Scientist: What is the target, and what are we starting from?

Colleague: The target is Lectin MVL, a bacterial protein from a class known for binding carbohydrates. The sequence shown may be one domain of it.

Target sequence: MASYKVNIPAGPLWSNAEAQQVGPKIAAAHQGNFTGQWTTVVESAMSVVEVELQVENTGIHEFKTDVLAGPLWSNDEAQKLGPQIAASYGAEFTGQWRTIVEGVMSVIQIKYTF

Starting binder, 77 residues: SDFSPAAYAARLLAGKTKEEKIQVMEQFMEDNEQEFLEEMEAAMKAGSRKAQDEVIQKLMKAQPEMMRLFKKSMKEV

The two are predicted to dock like this:
């Protein structure tokens, strides 16, 4: 479970009490958590509030799967053809591949992000 | 035979959350790869090039439709 912190513009904030009141509202609008930290970046004009965001809280999902690619004979061939095959699925090629039946069938790994 | 892996996958995805759909599809694709290996082994043991070609064509043809249905289902929920 990954998280990261970002400073988000909040407009001018004049005190810690105001920041503690405003910060959670700004964080909620970005589906995150206000850390309690804030800083004025332009005196009397702009402060930022620190918000912790979760990758999973954004609704982004990743799906990886292996698809049949026909026989691939070398890494050089797989790296050349893999992206083309992945693109036909509207997907990214991850670079990972393997032969599952020697001389007959390999798979390449594709990735979707939703 | 007349079995459609894509139609079966679509039924498995009905009524599920996005995370559940991902888990179901991950398992389904692993199962399909294993099925390919089992069918291919049987065809090779039988010495039948026709049977080998049929196994390959069945699954290669079905993959794009399975992925299309999965992507459509992820957009609906």

Scientist: What does the site look like?

Colleague: Mostly strands with a greasy face: F63, L68, I100, V101, V104, M105, Y112 and F114 on the target. H61, D66 and R98 add polarity and charge, and S88 and Y89 sit at one edge. The binder covers this with its second and third helices. All structures and outcomes here are computed: a structure prediction model judges each interface, and no experiment backs it up.

Scientist: First round: M29Y with E33S, both on the binder's helix 2. M29 packs against the target's T65. E33 pairs with R98 and touches I100, though it also sits near the like-charged D66. What does the pair do to the predicted strength of the complex?

Colleague: It weakens it greatly, by prediction, so the parent sequence stays. The model finds no arrangement it trusts, so the new contacts can't be read. Serine has no charge to offer R98, which may contribute, but the two substitutions can't be separated.

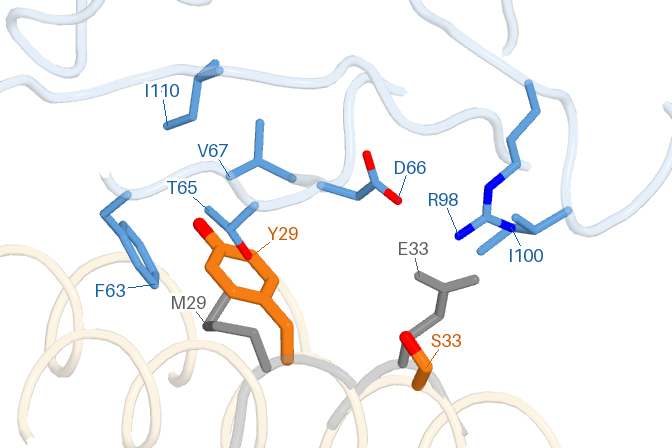
M29Y and E33S near target residues T65, D66, R98 and I100, with old side chains gray, new ones orange and the target's residues blue. Only one of the repeated predictions is pictured each time, with dashes for its possible hydrogen bonds; the text follows the consensus of the predictions, so the two can differ.

Scientist: Next, E26→A. E26 is on helix 2, against the target's F63. Suppose someone swapped it in. Would that be a predicted upgrade for binding?

Colleague: No, more of a wash in the predictions, and the parent sequence is kept. A26 only grazes F63, while the binder's E19 picks up a hydrogen bond and packing with H61. That gain perhaps offsets the smaller side chain.

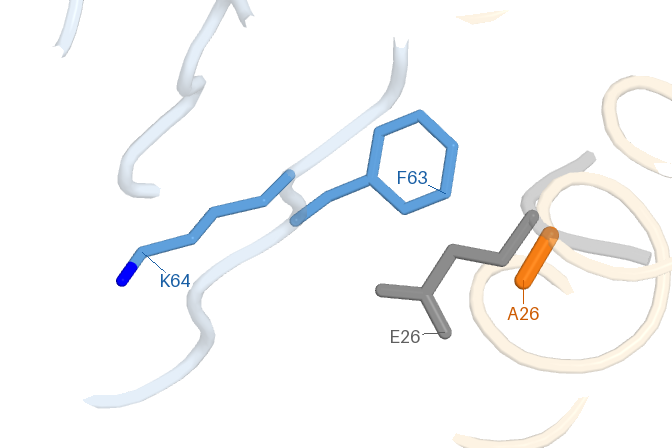
E26A beside target residues F63 and K64.

Scientist: Now E26P with M60N. E26 still rests on F63; M60, on helix 3, packs on the target's L68 and M105. How does predicted affinity change?

Colleague: It falls sharply, and the parent sequence is unchanged. No reliable pose emerges, so neither new residue can be placed. Proline fits poorly inside a helix and asparagine is polar where methionine met greasy residues; either could be to blame.

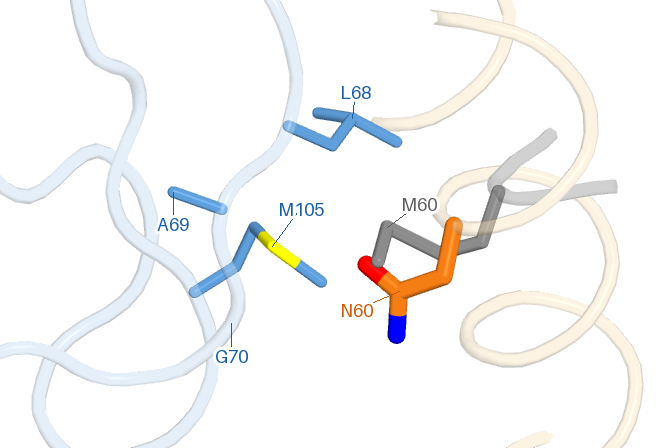
M60N near target residues L68 and M105.

Scientist: M29L with M67D, then. M29 touches T65, and M67, on helix 3, packs on the target's Y89 and Y112. Would this be a step backward for the binder?

Colleague: Yes, a long one: predicted binding is far worse, and the pair is dropped. The model can't settle on an interface. M67D puts a negative charge where a greasy side chain sat, a likely problem, though M29L isn't cleared by this round.

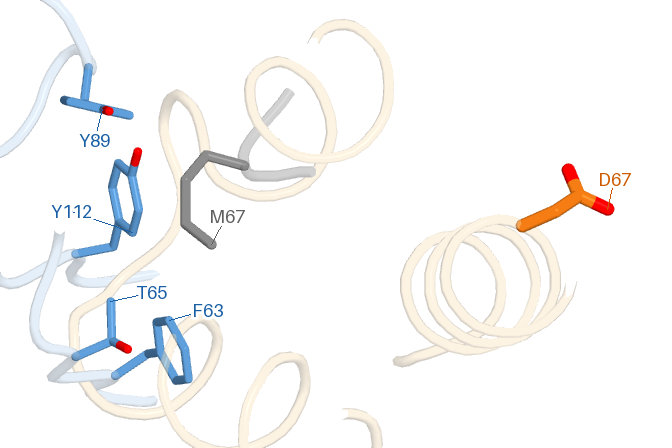
M67D near target residues Y89 and Y112.

Scientist: A single substitution now, M74→Q, near the end of helix 3. M74 packs on the target's F114. Is it correct to say this variant outperforms the parent sequence in predicted binding?

Colleague: Incorrect; it is predicted to underperform badly, and M74 stays. The pose is too uncertain to show what Q74 touches. Glutamine is more polar than methionine, so it is probably a poorer partner for F114.

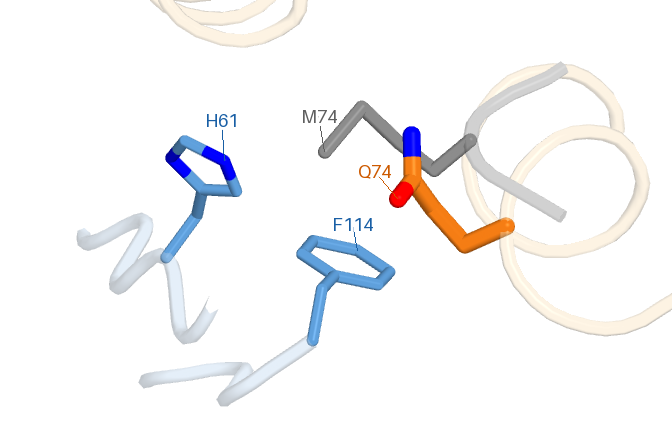
M74Q near target residues H61 and F114.

Scientist: E26K together with P64K. E26 lies on F63, and P64, on helix 3, lies on Y89. What happens to the predicted strength of the complex?

Colleague: Nothing notable is expected, so the parent sequence carries on. Both lysines keep their predecessors' contacts. The pose shifts: M40 gains V104, while I22 loses H61 and K71 loses F114. Lysine's long chain can probably still cover an aromatic ring.

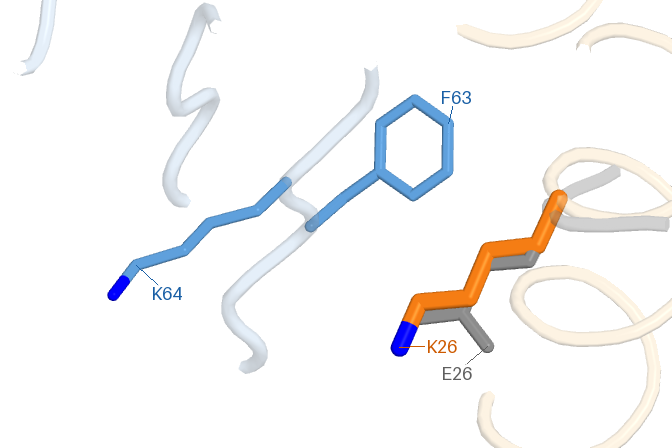
E26K beside target residues F63 and K64.

Scientist: I22F with F70W. I22, on helix 2, packs on H61; F70, on helix 3, sits against F63 and F114. Would swapping these in be a predicted upgrade?

Colleague: No, a steep downgrade by prediction, and neither is retained. No dependable interface forms in the model. Both new side chains are bulkier, so crowding is possible, but this round can't say which one matters.

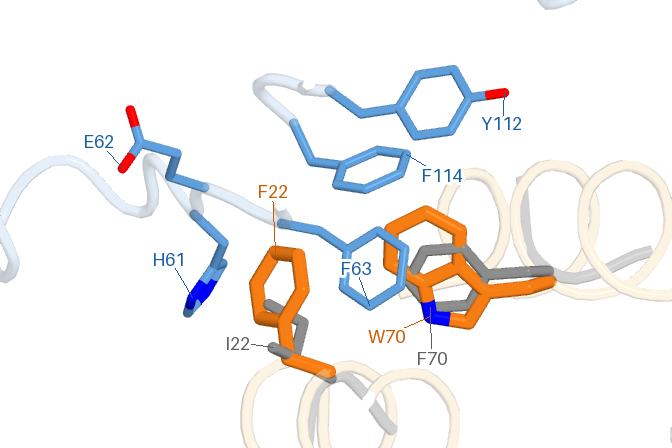
I22F and F70W near target residues H61, F63, Y112 and F114.

Scientist: M25E with L37Q, both on helix 2. M25 packs on F63, and L37 on I100. Describe the change in predicted affinity.

Colleague: Predicted affinity drops a long way, and the parent sequence holds its place. Once more there is no pose to trust. Two greasy side chains become polar or charged opposite greasy target residues, which likely hurts, in shares unknown.

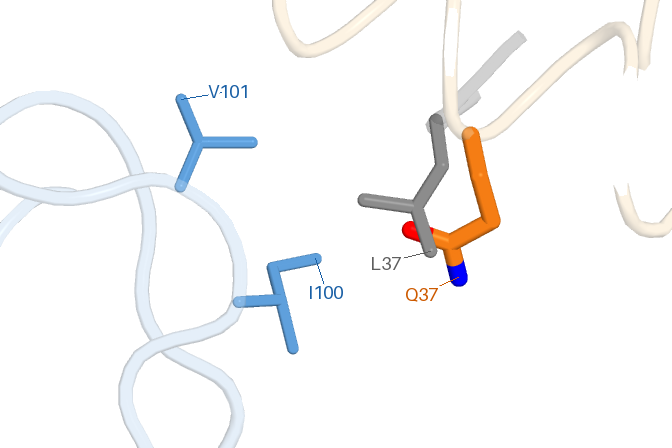
L37Q near target residues I100 and V101.

Scientist: N32→F, also on helix 2. N32 has no steady contact with the target. Would this be a step backward?

Colleague: No, a step forward: predicted binding is better, and F32 joins the parent sequence. It now packs on the target's L68. M40 and M44 reach V104, and R49 hydrogen-bonds to the backbone of S44. In exchange, I22 lets go of H61, and Q63 loses its packing on L68 and its hydrogen bond to Y89. A greasy ring meeting a greasy leucine is the likely benefit.

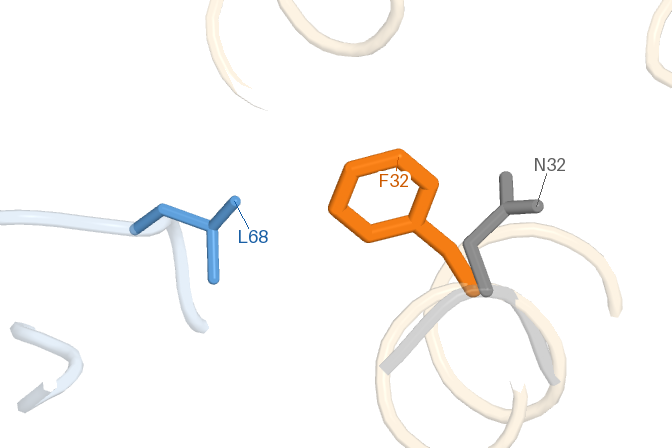
N32F near target residue L68.

Scientist: F70→W on its own, in that new parent sequence. F70 still packs on F63 and F114. Is it correct that this variant outperforms the parent in predicted binding?

Colleague: Incorrect; it is predicted to bind less well, and F70 remains. W70 keeps both contacts and adds Y112, and several neighbors gain packing too. But Q63 loses a hydrogen bond to the backbone of D66, and K71 loses its salt bridge with the target's E56. Tryptophan's extra size may disturb those neighbors.

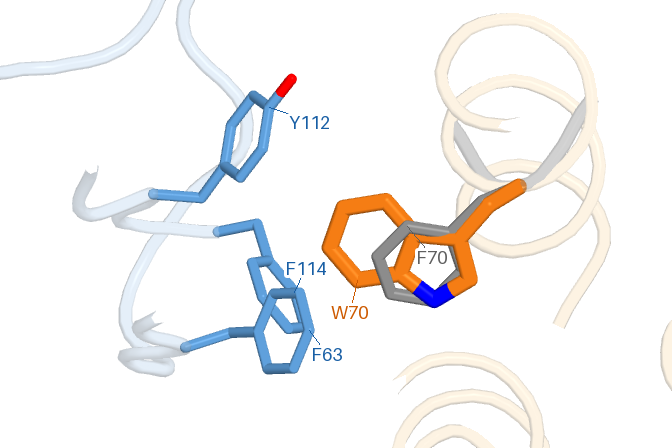
F70W near target residues F63, Y112 and F114.

Scientist: P64R with M67L, on helix 3. In this parent, P64 touches the target's A29, H30 and Y89, and M67 touches Y89. What does the pair do to the predicted strength of the complex?

Colleague: It strengthens it, by prediction, and both substitutions are carried forward. R64 hydrogen-bonds to S88 and packs on Y89, where L67 packs too. As the pose shifts, I22 regains H61 and Q63 regains L68, though M44, R49 and D53 each lose a contact. Arginine's reach and polarity plausibly suit this edge, but the credit belongs to the pair.

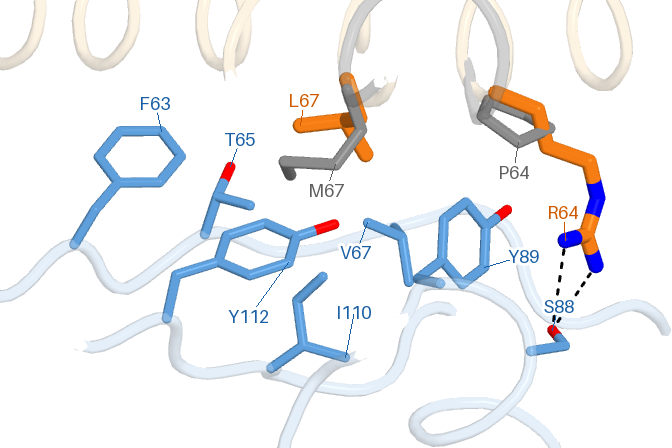
P64R and M67L near target residues S88, Y89 and Y112.

Scientist: K18E with M40R, both on helix 2. K18 packs on H61, and M40 on V101 and V104. Suppose someone swapped them in. A predicted upgrade?

Colleague: No, a downgrade in the predictions, so the parent sequence stands. E18 keeps H61 and adds a hydrogen bond to it, but R40 hardly meets the two valines. M44 also loses V101, I56 loses M105, and K71 loses F114. A charged side chain beside valines is the likelier weakness, though the round doesn't isolate it.

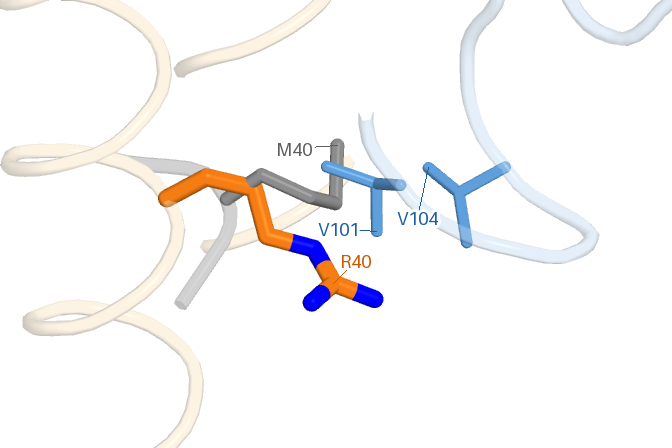
M40R near target residues V101 and V104.

Scientist: Position 74 again, now M74→W. M74 packs on F114. How does predicted affinity change?

Colleague: It falls, and methionine is kept. W74 holds F114 and adds H61, yet E33 loses I100, Q63 loses L68, and R64 loses its hydrogen bond to S88. The larger ring may cost more around it than it gains.

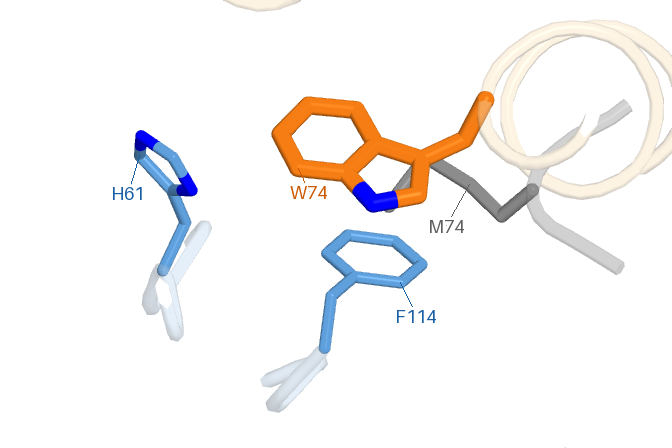
M74W near target residues H61 and F114.

Scientist: E35L with R64A. E35, on helix 2, has no steady target contact; R64 hydrogen-bonds to S88 and packs on Y89. Would this be a step backward?

Colleague: More like standing still, as predicted, and the parent sequence is retained. L35 still finds no partner, A64 only brushes Y89, and K71 loses a hydrogen bond to the backbone of Y89. Those losses don't explain a level result; E35L may compensate somehow, but the contacts don't show it.

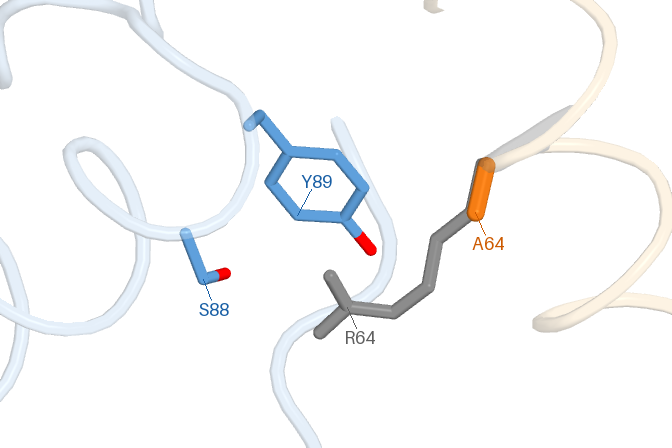
R64A near target residues S88 and Y89.

Scientist: L37Q returns, this time with Q63D. L37 packs on I100. Q63, on helix 3, packs on V67 and L68 and hydrogen-bonds to the backbone of L68. Does this variant outperform the parent sequence in predicted binding?

Colleague: No; it is predicted to do far worse, and the pair is left out. The model offers no pose worth reading. Q63D brings a negative charge close to the target's D66, and L37Q swaps grease for polarity. Either may be at fault.

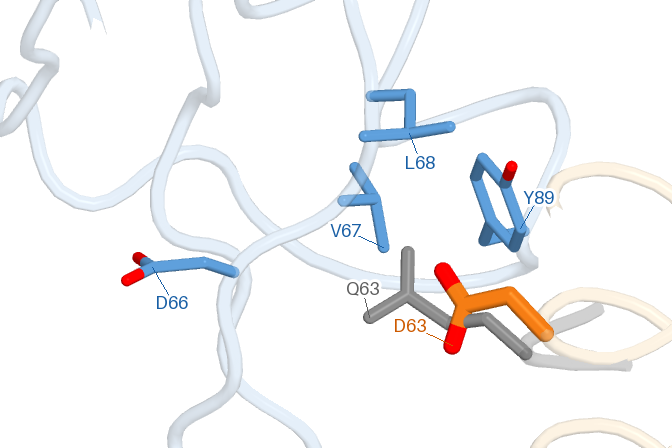
Q63D near target residues D66, V67, L68 and Y89.

Scientist: F36→V, mid-helix 2. F36 packs on L68, I100 and M105. What does that do to the predicted strength of the complex?

Colleague: It weakens it, according to the model, so F36 stays. V36 reaches only L68, and Q63 loses its own packing there, while M40 gains M105. Valine is probably too small to fill the space.

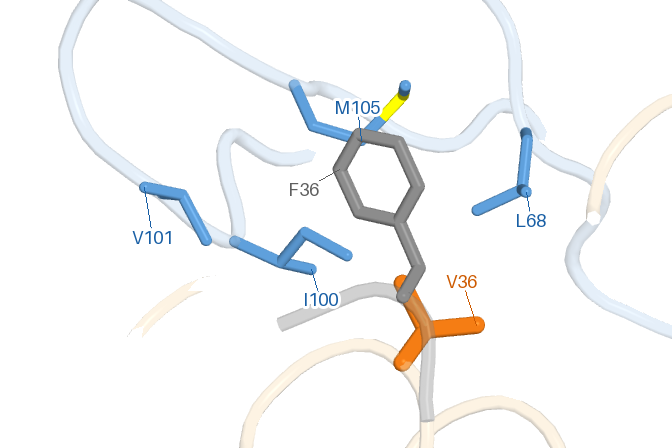
F36V near target residues L68, I100 and M105.

Scientist: L12→M, on helix 1. L12 has no steady contact with the target. Would it be a predicted upgrade?

Colleague: Yes, an upgrade by prediction, and M12 enters the parent sequence. It touches nothing on the target either, and K71 even loses its hydrogen bond to the backbone of Y89. The contacts don't explain the gain.

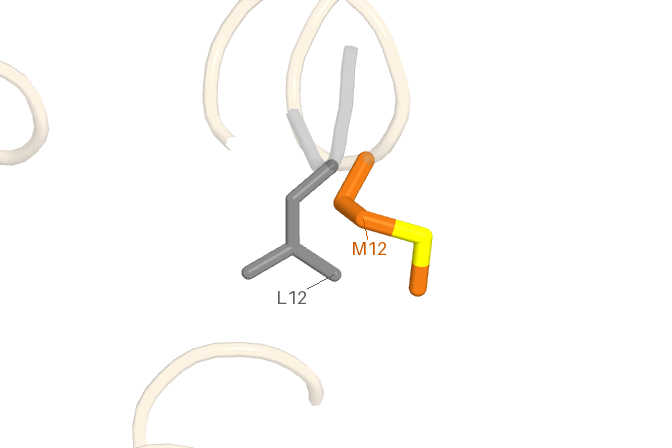
L12M on the binder's first helix, with no target residue close enough to be drawn.

Scientist: F36→Y, then. F36 has the same three partners: L68, I100 and M105. Describe the change in predicted affinity.

Colleague: Predicted affinity falls, and phenylalanine keeps its place. Y36 retains all three partners, and K71 regains its hydrogen bond at Y89. The added hydroxyl, polar in greasy surroundings, is a plausible cost.

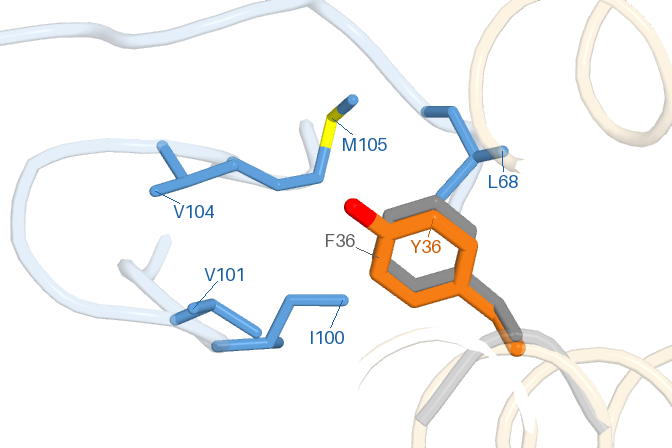
F36Y near target residues L68, I100, V101 and M105.

Scientist: L59F with A62I, on helix 3. L59 only skims L68, and A62 has no steady target contact. A step backward for this binder?

Colleague: No, a step forward: predicted binding improves, and both are adopted. F59 still just skims L68 and I62 touches nothing, though K71 regains the hydrogen bond to the backbone of Y89. That bond also returns in the weaker F36Y variant, so it is a thin explanation.

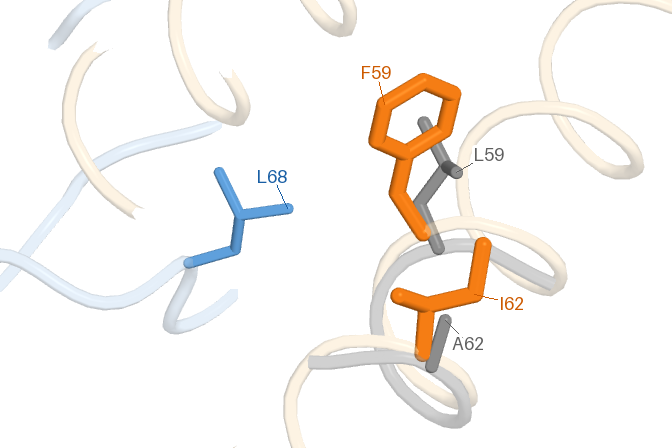
L59F and A62I near target residue L68.

Scientist: So which sequence is best overall?

Colleague: This last parent, carrying L12M, N32F, L59F, A62I, P64R and M67L. It is predicted to be far better than the starting binder, with a confident interface.

Best design: SDFSPAAYAARMLAGKTKEEKIQVMEQFMEDFEQEFLEEMEAAMKAGSRKAQDEVIQKFMKIQREMLRLFKKSMKEV

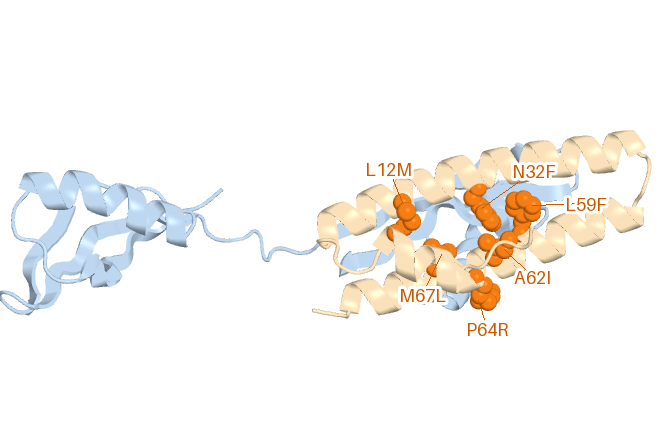
The whole final complex, target pale blue and binder pale orange, with side chains that differ from the start as orange spheres.

Scientist: What does this target want from a binder?

Colleague: The predictions favor a greasy stripe along helix 2. Position 36 has the clearest case: phenylalanine beats both valine and tyrosine against L68, I100 and M105. F32 adds cover on L68. M25, L37 and M40 are best left greasy too, since polar or charged replacements appear only in losing pairs, though never alone.

Scientist: And helix 3?

Colleague: Keep phenylalanine at 70 and methionine at 74, facing F114; tryptophan does worse at both, and glutamine much worse at 74. At 67, leucine is in a winning pair and aspartate in a failed one, so greasy looks safer beside Y89. Q63 bridges V67, L68 and Y89, and is worth keeping, on paired evidence only.

Scientist: Where is there freedom?

Colleague: At 26, alanine alone is level and lysine is level in a pair, but avoid proline. Position 64 accepts several side chains; arginine is in the winning pair, yet its bond to S88 isn't shown to be essential. E33 pairs with R98, and losing it is tested only alongside M29Y. Finally, look beyond the contacts: L12M is predicted to help without touching the target at all.